Nanobody edits against the DUF6176 family protein from Actinomycetes

The target is a DUF6176 family protein from Actinomycetes, possibly a single domain of it: MRVELTRFRVQAGKQEEVAEWMEFLRSHMEAVQETLEPEQMYVETIFSETLDGIDYLYWYSVRGEGGTDLYESSHWLDAKHIEFWKSCIDPAFTPVDLTAQVTMMPARVIDSMHPLPQKQSPGSLPERKH

The starting binder is a nanobody, numbered here straight along its chain: DVQLVESGGGLVQPGGSLRLSCAASGRTFSIPLMGWFRQAPGKEREFVVAIDWDGNTKDAVSLEGRFTISRDNAKNTVYLQINSLRPEDTAVYYCASGGSFDEELVEPPDYWWYWGQGTLVTVSS

Every structure and every binding outcome on this page is computed; none has been measured.

Trial 1 makes two edits in CDR1 of the starting design, T28G and P32W. Thr28 only grazes the target's Asp69 and Tyr71, while Pro32 rests against the target's Trp85. When you put T28G and P32W into the binder, predicted affinity for the target rises, and both edits are carried forward in the incumbent, the best design so far. The backbone of Gly28 now hydrogen-bonds to Asp69. The backbone of Trp32 does the same to Tyr71, and its side chain lies on Tyr71 and Lys86. The broad aromatic ring probably covers more of the target than proline could, though the trial can't separate the two edits.

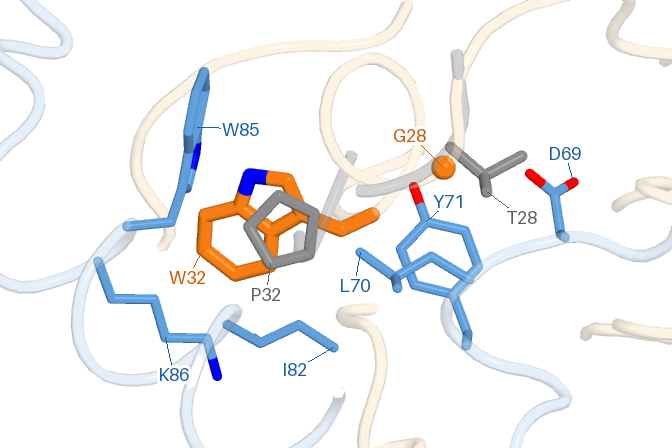
Close-up of P32W and T28G, with the old side chains in gray, the new ones in orange and the target's Asp69, Leu70, Tyr71, Ile82, Trp85 and Lys86 in blue. Throughout, dashed lines are the polar contacts of just the one model drawn; the text counts only contacts that most of the models share.

Trial 2 puts S100Q and Y114M into CDR3. In the incumbent, Ser100 sits against the target's Pro91, and Tyr114 hydrogen-bonds to the target's Asp97. In the S100Q, Y114M variant, recognition of the target is predicted to be poorer than in the incumbent, which stays. The Gln100 side chain keeps Pro91 and adds a hydrogen bond to the backbone of Lys86, but Met114 holds no lasting contact, and the binder's Trp53 lets go of Ile82. A likely reason is that methionine can't replace tyrosine's hydrogen bond to an acidic residue.

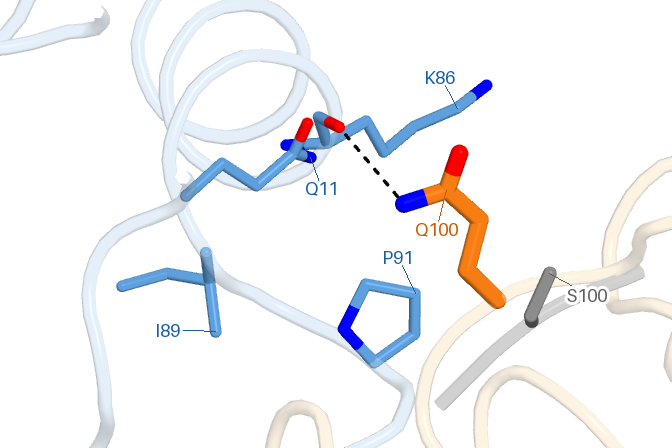
Close-up of S100Q with the target's Gln11, Lys86, Ile89 and Pro91.

Trial 3 tests W32F alone. Trp32, in CDR1, lies on the target's Tyr71 and Lys86, and its backbone hydrogen-bonds to Tyr71. Should the binder carry W32F, its affinity for the target is expected to hold steady, so the incumbent is unchanged. Phe32 keeps the backbone bond and the contact with Tyr71, and trades Lys86 for Ile82. The backbone of the binder's Asp1 also gains a hydrogen bond to Asp97. Either aromatic ring seems able to cover this patch.

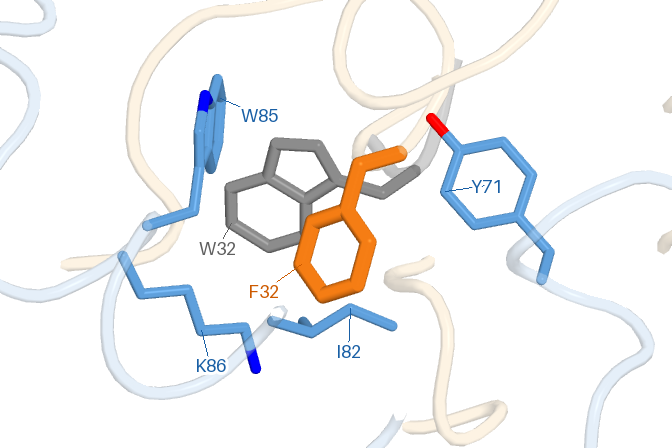
Close-up of W32F with the target's Tyr71, Ile82, Trp85 and Lys86.

Trial 4 combines W53L in CDR2 with W113S in CDR3. Trp53 packs against the target's Tyr71 and Ile82, and its side chain hydrogen-bonds to the backbone of Tyr71. Trp113 is surrounded by the target's Phe8, Trp85, Pro91 and Pro95, and its side chain bonds to the backbone of Pro91. The W53L, W113S variant is predicted to be a much weaker binder than the incumbent, which stays. The model doesn't settle on a placement, so no new contacts can be read. Both edits remove aromatic surface, and serine, small and polar, is probably a poor substitute among so many nonpolar neighbours.

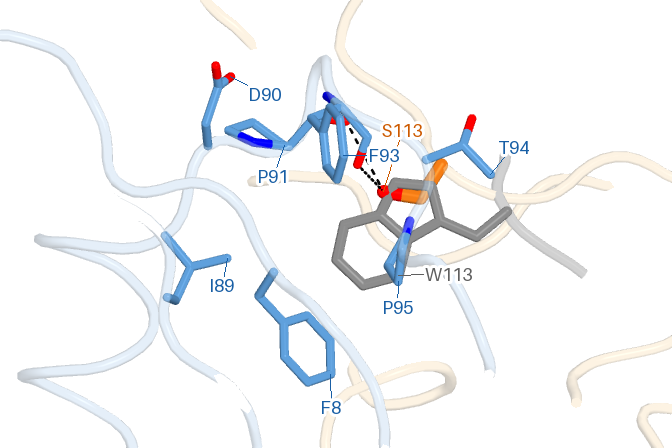
Close-up of W113S with the target's Phe8, Ile89, Asp90, Pro91, Phe93, Thr94 and Pro95.

Trial 5 pairs W53F in CDR2 with S100N in CDR3. Trp53 makes the contacts just described with Tyr71 and Ile82, and Ser100 rests on Pro91. In terms of binding the target, W53F and S100N presumably leave the binder on par with the incumbent, which is kept. Phe53 retains only Tyr71, while Asn100 stays on Pro91. The binder's Tyr111 loses Ala92, but its Asp1 now packs against Asp97, Asn73 against Tyr71, and Asn76 hydrogen-bonds to Tyr71. These framework gains may offset the losses.

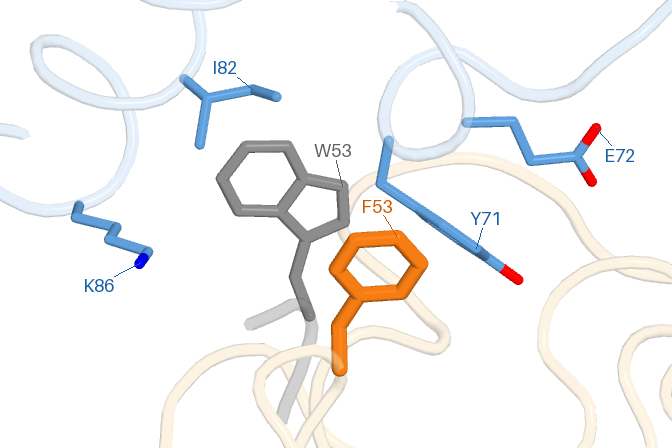
Close-up of W53F with the target's Tyr71, Glu72, Ile82 and Lys86.

Trial 6 brings W32F together with S100G. As before, Trp32 covers the target's Tyr71 and Lys86, and Ser100 sits on Pro91. When you put W32F and S100G into the binder, predicted affinity for the target holds, and the incumbent remains. Phe32 now lies on Ile82 and Lys86, and Gly100 has only a faint touch on Pro91. The side chain of Trp113 gains a hydrogen bond to the backbone of Phe93, while Trp53 loses Ile82. The serine side chain probably contributes little at position 100.

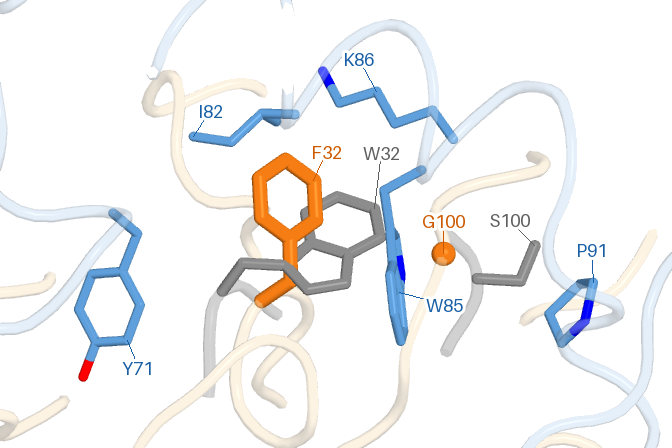
Close-up of W32F and S100G with the target's Tyr71, Ile82, Trp85, Lys86 and Pro91.

Trial 7 makes two edits in CDR3, Y111Q and Y114F. Tyr111 packs against the target's Ala92, and Tyr114 hydrogen-bonds to Asp97. In the Y111Q, Y114F variant, recognition of the target is predicted to be far poorer than in the incumbent, which stays. The modelled complex is too uncertain to show what replaces the old contacts. Phenylalanine keeps the ring but lacks the hydroxyl, and glutamine gives up the ring altogether; either loss could matter.

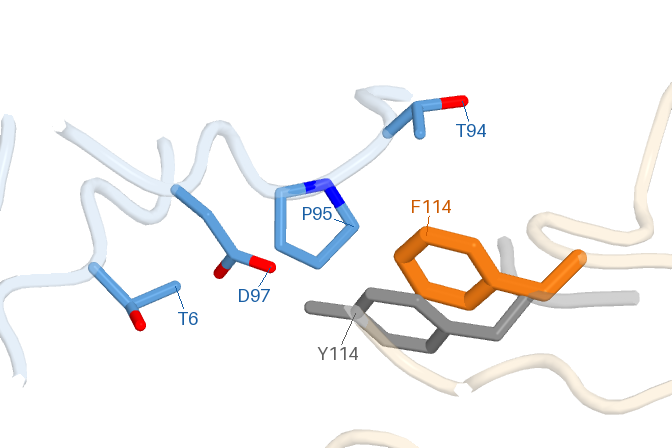
Close-up of Y114F with the target's Thr6, Thr94, Pro95 and Asp97.

Trial 8 is a single edit in CDR3, G99K. Gly99 makes only slight contact with the target's Pro91. Should the binder carry G99K, its affinity for the target is expected to fall sharply, and the incumbent is kept. No reliable placement emerges for Lys99. Since glycine had little contact to lose, the trouble probably comes from what lysine adds: a long, charged side chain where there was none.

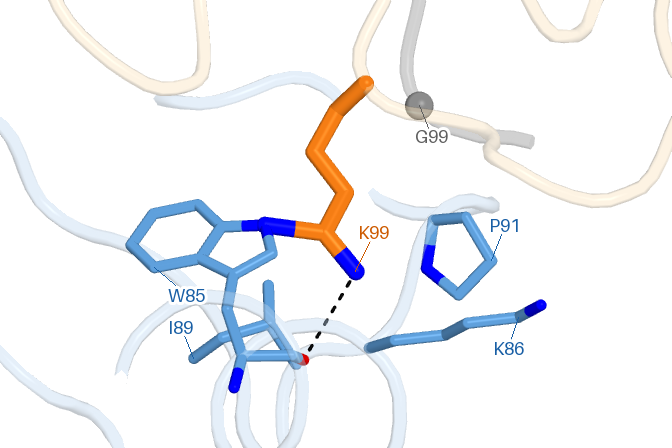
Close-up of G99K with the target's Trp85, Lys86, Ile89 and Pro91.

Trial 9 changes two tryptophans, with W32G in CDR1 and W53R in CDR2. Trp32 lies on the target's Tyr71 and Lys86, and Trp53 on Tyr71 and Ile82. The W32G, W53R variant is predicted to be a much weaker binder than the incumbent, which remains. Again the model gives no dependable view of the new residues. Glycine has no side chain to cover the surface, and arginine brings charge to a largely nonpolar contact near the target's own Lys86. The two effects can't be told apart.

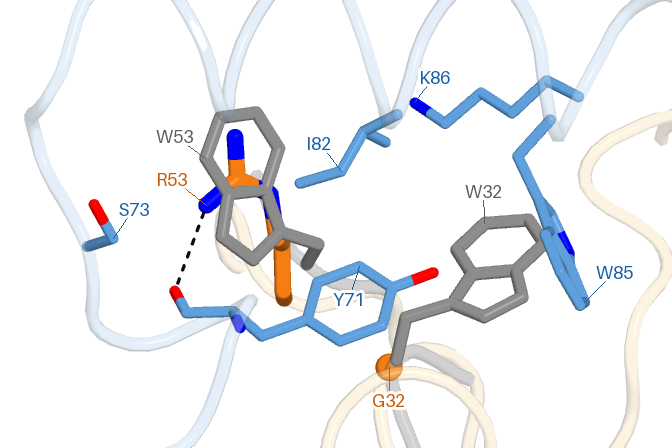
Close-up of W53R and W32G with the target's Tyr71, Ser73, Ile82, Trp85 and Lys86.

Trial 10 joins W32F in CDR1 to Y114N in CDR3. Trp32 has its usual contacts with Tyr71 and Lys86, and Tyr114 its hydrogen bond to Asp97. In terms of binding the target, W32F and Y114N presumably make the binder far inferior to the incumbent, which stays. The contacts of the new pair can't be read with any trust. W32F alone left the same incumbent's predicted affinity unchanged in trial 3, so Y114N is the likelier cause. Asparagine can hydrogen-bond, but it is smaller and has no aromatic ring.

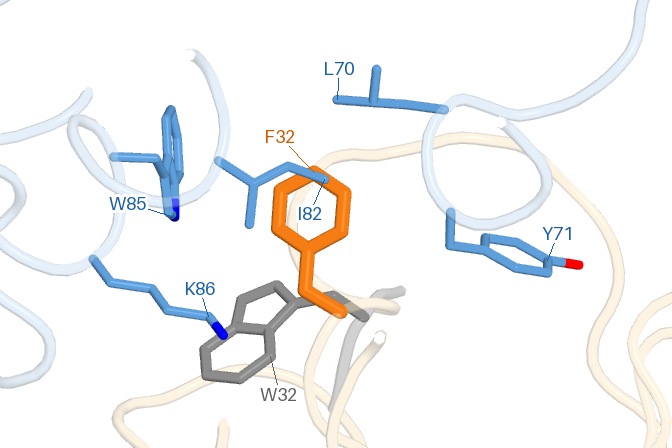
Close-up of W32F with the target's Leu70, Tyr71, Ile82, Trp85 and Lys86.

Trial 11 tries I31F in CDR1 with G99S in CDR3. Ile31 packs against the target's Tyr71 and hydrogen-bonds to it through its backbone, while Gly99 lightly meets Pro91. When you put I31F and G99S into the binder, predicted affinity for the target falls, and the incumbent is kept. The whole binder shifts. Phe31 finds no steady partner, Ser99 only brushes Trp85, and Tyr114 loses its bond to Asp97. New contacts from Arg27 and Phe29 to Thr6 don't make up for this. The bulkier ring at 31 may not fit, but the serine could share the blame.

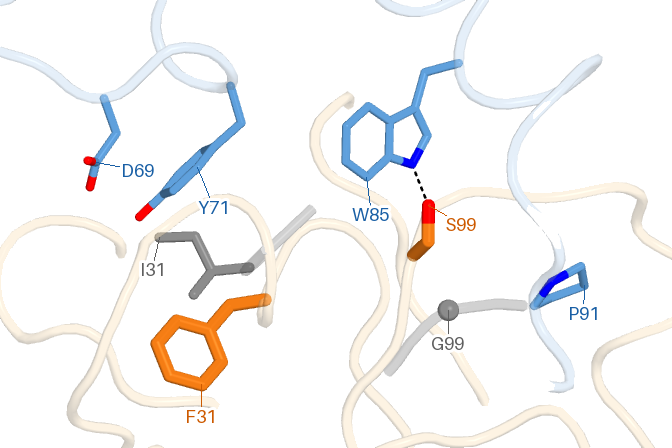
Close-up of I31F and G99S with the target's Asp69, Tyr71, Trp85 and Pro91.

Trial 12 combines F29M in CDR1 with W53L in CDR2. Phe29 packs against the target's Trp59 and Trp85; Trp53 covers Tyr71 and Ile82, and its side chain bonds to the backbone of Tyr71. In the F29M, W53L variant, recognition of the target is predicted to improve over the incumbent, and both edits are carried forward. Met29 reaches Leu70, His81, Ile82 and Trp85. Leu53 keeps only Tyr71, and Trp32 no longer packs there. Methionine's flexible, nonpolar chain probably suits this mixed pocket, though the share of each edit remains unknown.

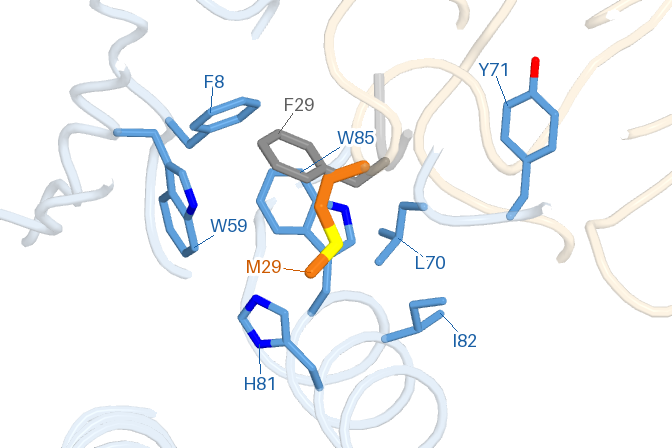
Close-up of F29M with the target's Phe8, Trp59, Leu70, Tyr71, His81, Ile82 and Trp85.

Trial 13 places M29L in CDR1 alongside Y111R in CDR3. Met29 has the four contacts just listed, and Tyr111 packs against the target's Pro91 and Ala92. Should the binder carry M29L and Y111R, its affinity for the target is expected to fall, so the incumbent stays. Leu29 keeps all its partners but His81, while Arg111 barely meets Pro91, and Ser100 loses Pro91 as well. A charged arginine is probably a poor match for the nonpolar Pro91 and Ala92, although M29L may also contribute.

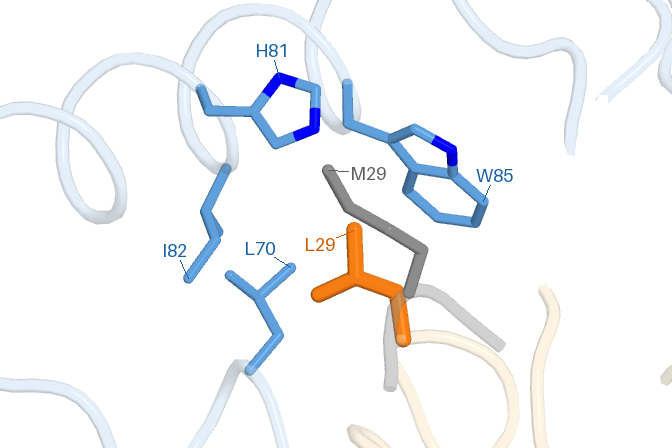
Close-up of M29L with the target's Leu70, His81, Ile82 and Trp85.

Trial 14 is a single CDR1 edit, I31M. Ile31 packs against the target's Tyr71. The I31M variant is predicted to be a stronger binder than the incumbent, and the edit is carried forward. Met31 makes only light contact with Asp69 and Tyr71, which is less than isoleucine had, so the contacts don't explain the gain.

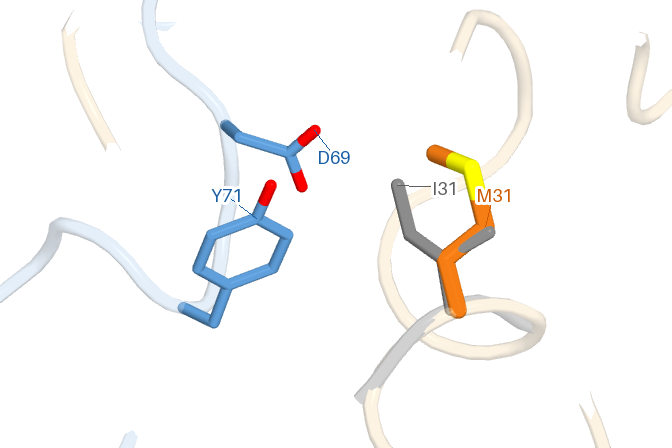
Close-up of I31M with the target's Asp69 and Tyr71.

Trial 15 tests R27K, also in CDR1. Arg27 packs against the target's Phe8 and Trp59, and its side chain hydrogen-bonds to the backbone of Trp59. In terms of binding the target, R27K presumably makes the binder far inferior to the incumbent, which is kept. Lys27 forms salt bridges with Glu4 and Asp97, bonds to Thr6 and packs on Glu4 and Thr6, and Tyr111 gains Pro91. What disappears is the contact with Phe8 and Trp59. That loss may matter, but the contacts alone don't account for so large a drop.

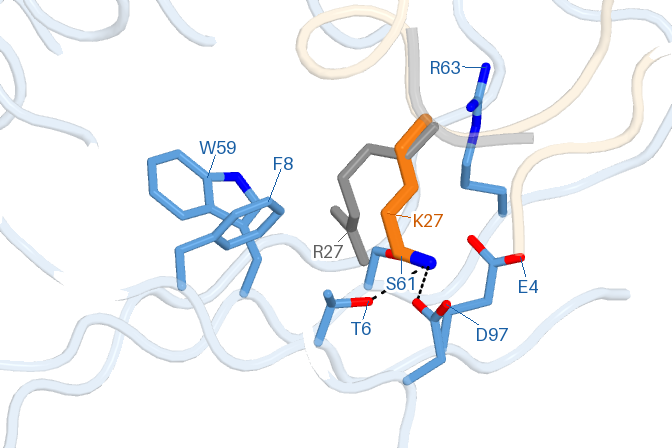
Close-up of R27K with the target's Glu4, Thr6, Phe8, Trp59, Ser61, Arg63 and Asp97.

Trial 16 pairs L53F in CDR2 with Y114V in CDR3. Leu53 packs against the target's Tyr71 and Ile82, and Tyr114 both packs against Asp97 and hydrogen-bonds to it. When you put L53F and Y114V into the binder, predicted affinity for the target falls steeply, and the incumbent remains. Phe53 keeps both of its partners, but Val114 has no steady one. The binder shifts, Arg27 loses Phe8 and the backbone of Trp59, and Met29 loses Ile82. Valine can't hydrogen-bond to Asp97 through its side chain, which is a probable part of the cause.

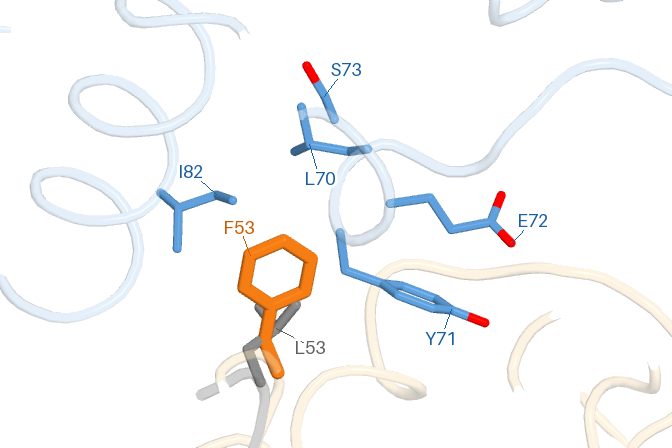
Close-up of L53F with the target's Leu70, Tyr71, Glu72, Ser73 and Ile82.

Trial 17 joins G26D in CDR1 to W113F in CDR3. The backbone of Gly26 hydrogen-bonds to the target's Arg63. Trp113 packs among Phe8, Trp85, Ile89, Pro91, Thr94 and Pro95, and its side chain bonds to the backbone of Pro91. In the G26D, W113F variant, recognition of the target is predicted to be far poorer than in the incumbent, which stays. The model offers no trustworthy contacts for either new residue. Phenylalanine is smaller than tryptophan and can't form its side-chain hydrogen bond, but G26D may be just as much to blame.

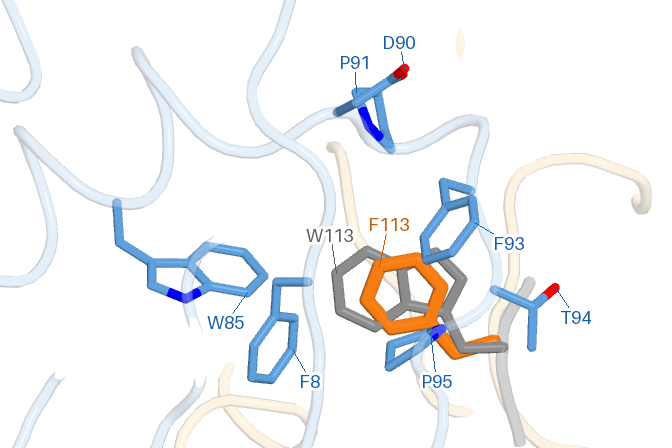
Close-up of W113F with the target's Phe8, Trp85, Asp90, Pro91, Phe93, Thr94 and Pro95.

Trial 18 makes two small edits in CDR1, G28A and S30A. Gly28 lightly touches the target's Asp69 and Tyr71, and Ser30 lightly touches Phe8. Should the binder carry G28A and S30A, its affinity for the target is expected to fall, and the incumbent is kept. Ala28 packs against Asp69, Leu70 and Tyr71, but Ala30 loses Phe8 and Met29 loses Ile82. The added methyl group at 28 may disturb its neighbours more than its own contacts help.

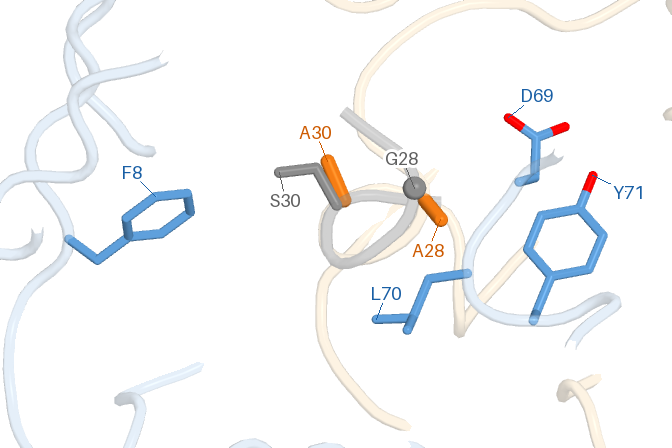
Close-up of G28A and S30A with the target's Phe8, Asp69, Leu70 and Tyr71.

The overall best is therefore the design from trial 14, which carries T28G, F29M, I31M, P32W and W53L. It is predicted to bind far better than the starting design, with moderate confidence in its modelled interface: DVQLVESGGGLVQPGGSLRLSCAASGRGMSMWLMGWFRQAPGKEREFVVAIDLDGNTKDAVSLEGRFTISRDNAKNTVYLQINSLRPEDTAVYYCASGGSFDEELVEPPDYWWYWGQGTLVTVSS

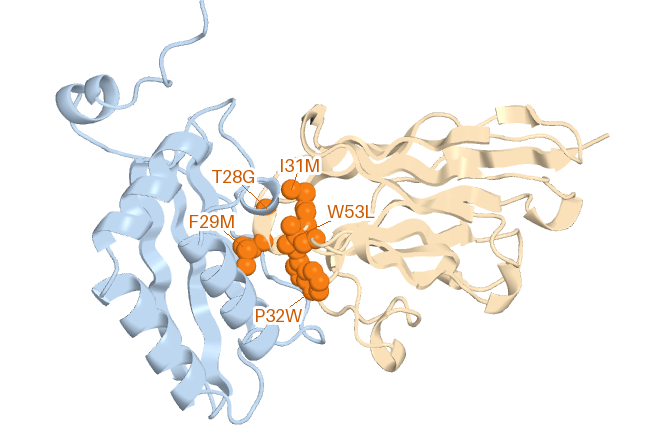
The whole final complex, with the target in pale blue, the binder in pale orange and the side chains that differ from the start as orange spheres.

What this target wants, as far as the predictions go, is a mostly nonpolar binder surface held in place by a few polar contacts. In CDR3, they favor keeping Trp113 against Phe8, Trp85, Pro91 and Pro95, since both replacements came with large predicted losses, though always beside another edit. They also favor Tyr114, with its hydrogen bond to Asp97: Met, Phe, Asn and Val all appeared in weaker variants, and the Asn case is the clearest. Tyr111 looks worth keeping beside Pro91 and Ala92, again with a partner edit in each test. Gly99 should stay small, and lysine there is strongly disfavored. Position 100 is more forgiving, with Ser, Asn and Gly all compatible with steady predicted affinity.

In CDR1, Arg27 should not become lysine, even though the charge is the same. Position 32 favors a large aromatic residue, Trp or Phe. Position 29 favors a nonpolar side chain, with Met in the best design, and position 31 favors Met over Ile. Gly28 appears best left bare, and Gly26 unchanged, but neither was tested alone. In CDR2, position 53 accepts Leu, Trp or Phe against Tyr71 and Ile82, while arginine is a doubtful choice. Above all, the predictions advise against giving up the aromatic and hydrogen-bonding residues of CDR3 for smaller or charged ones.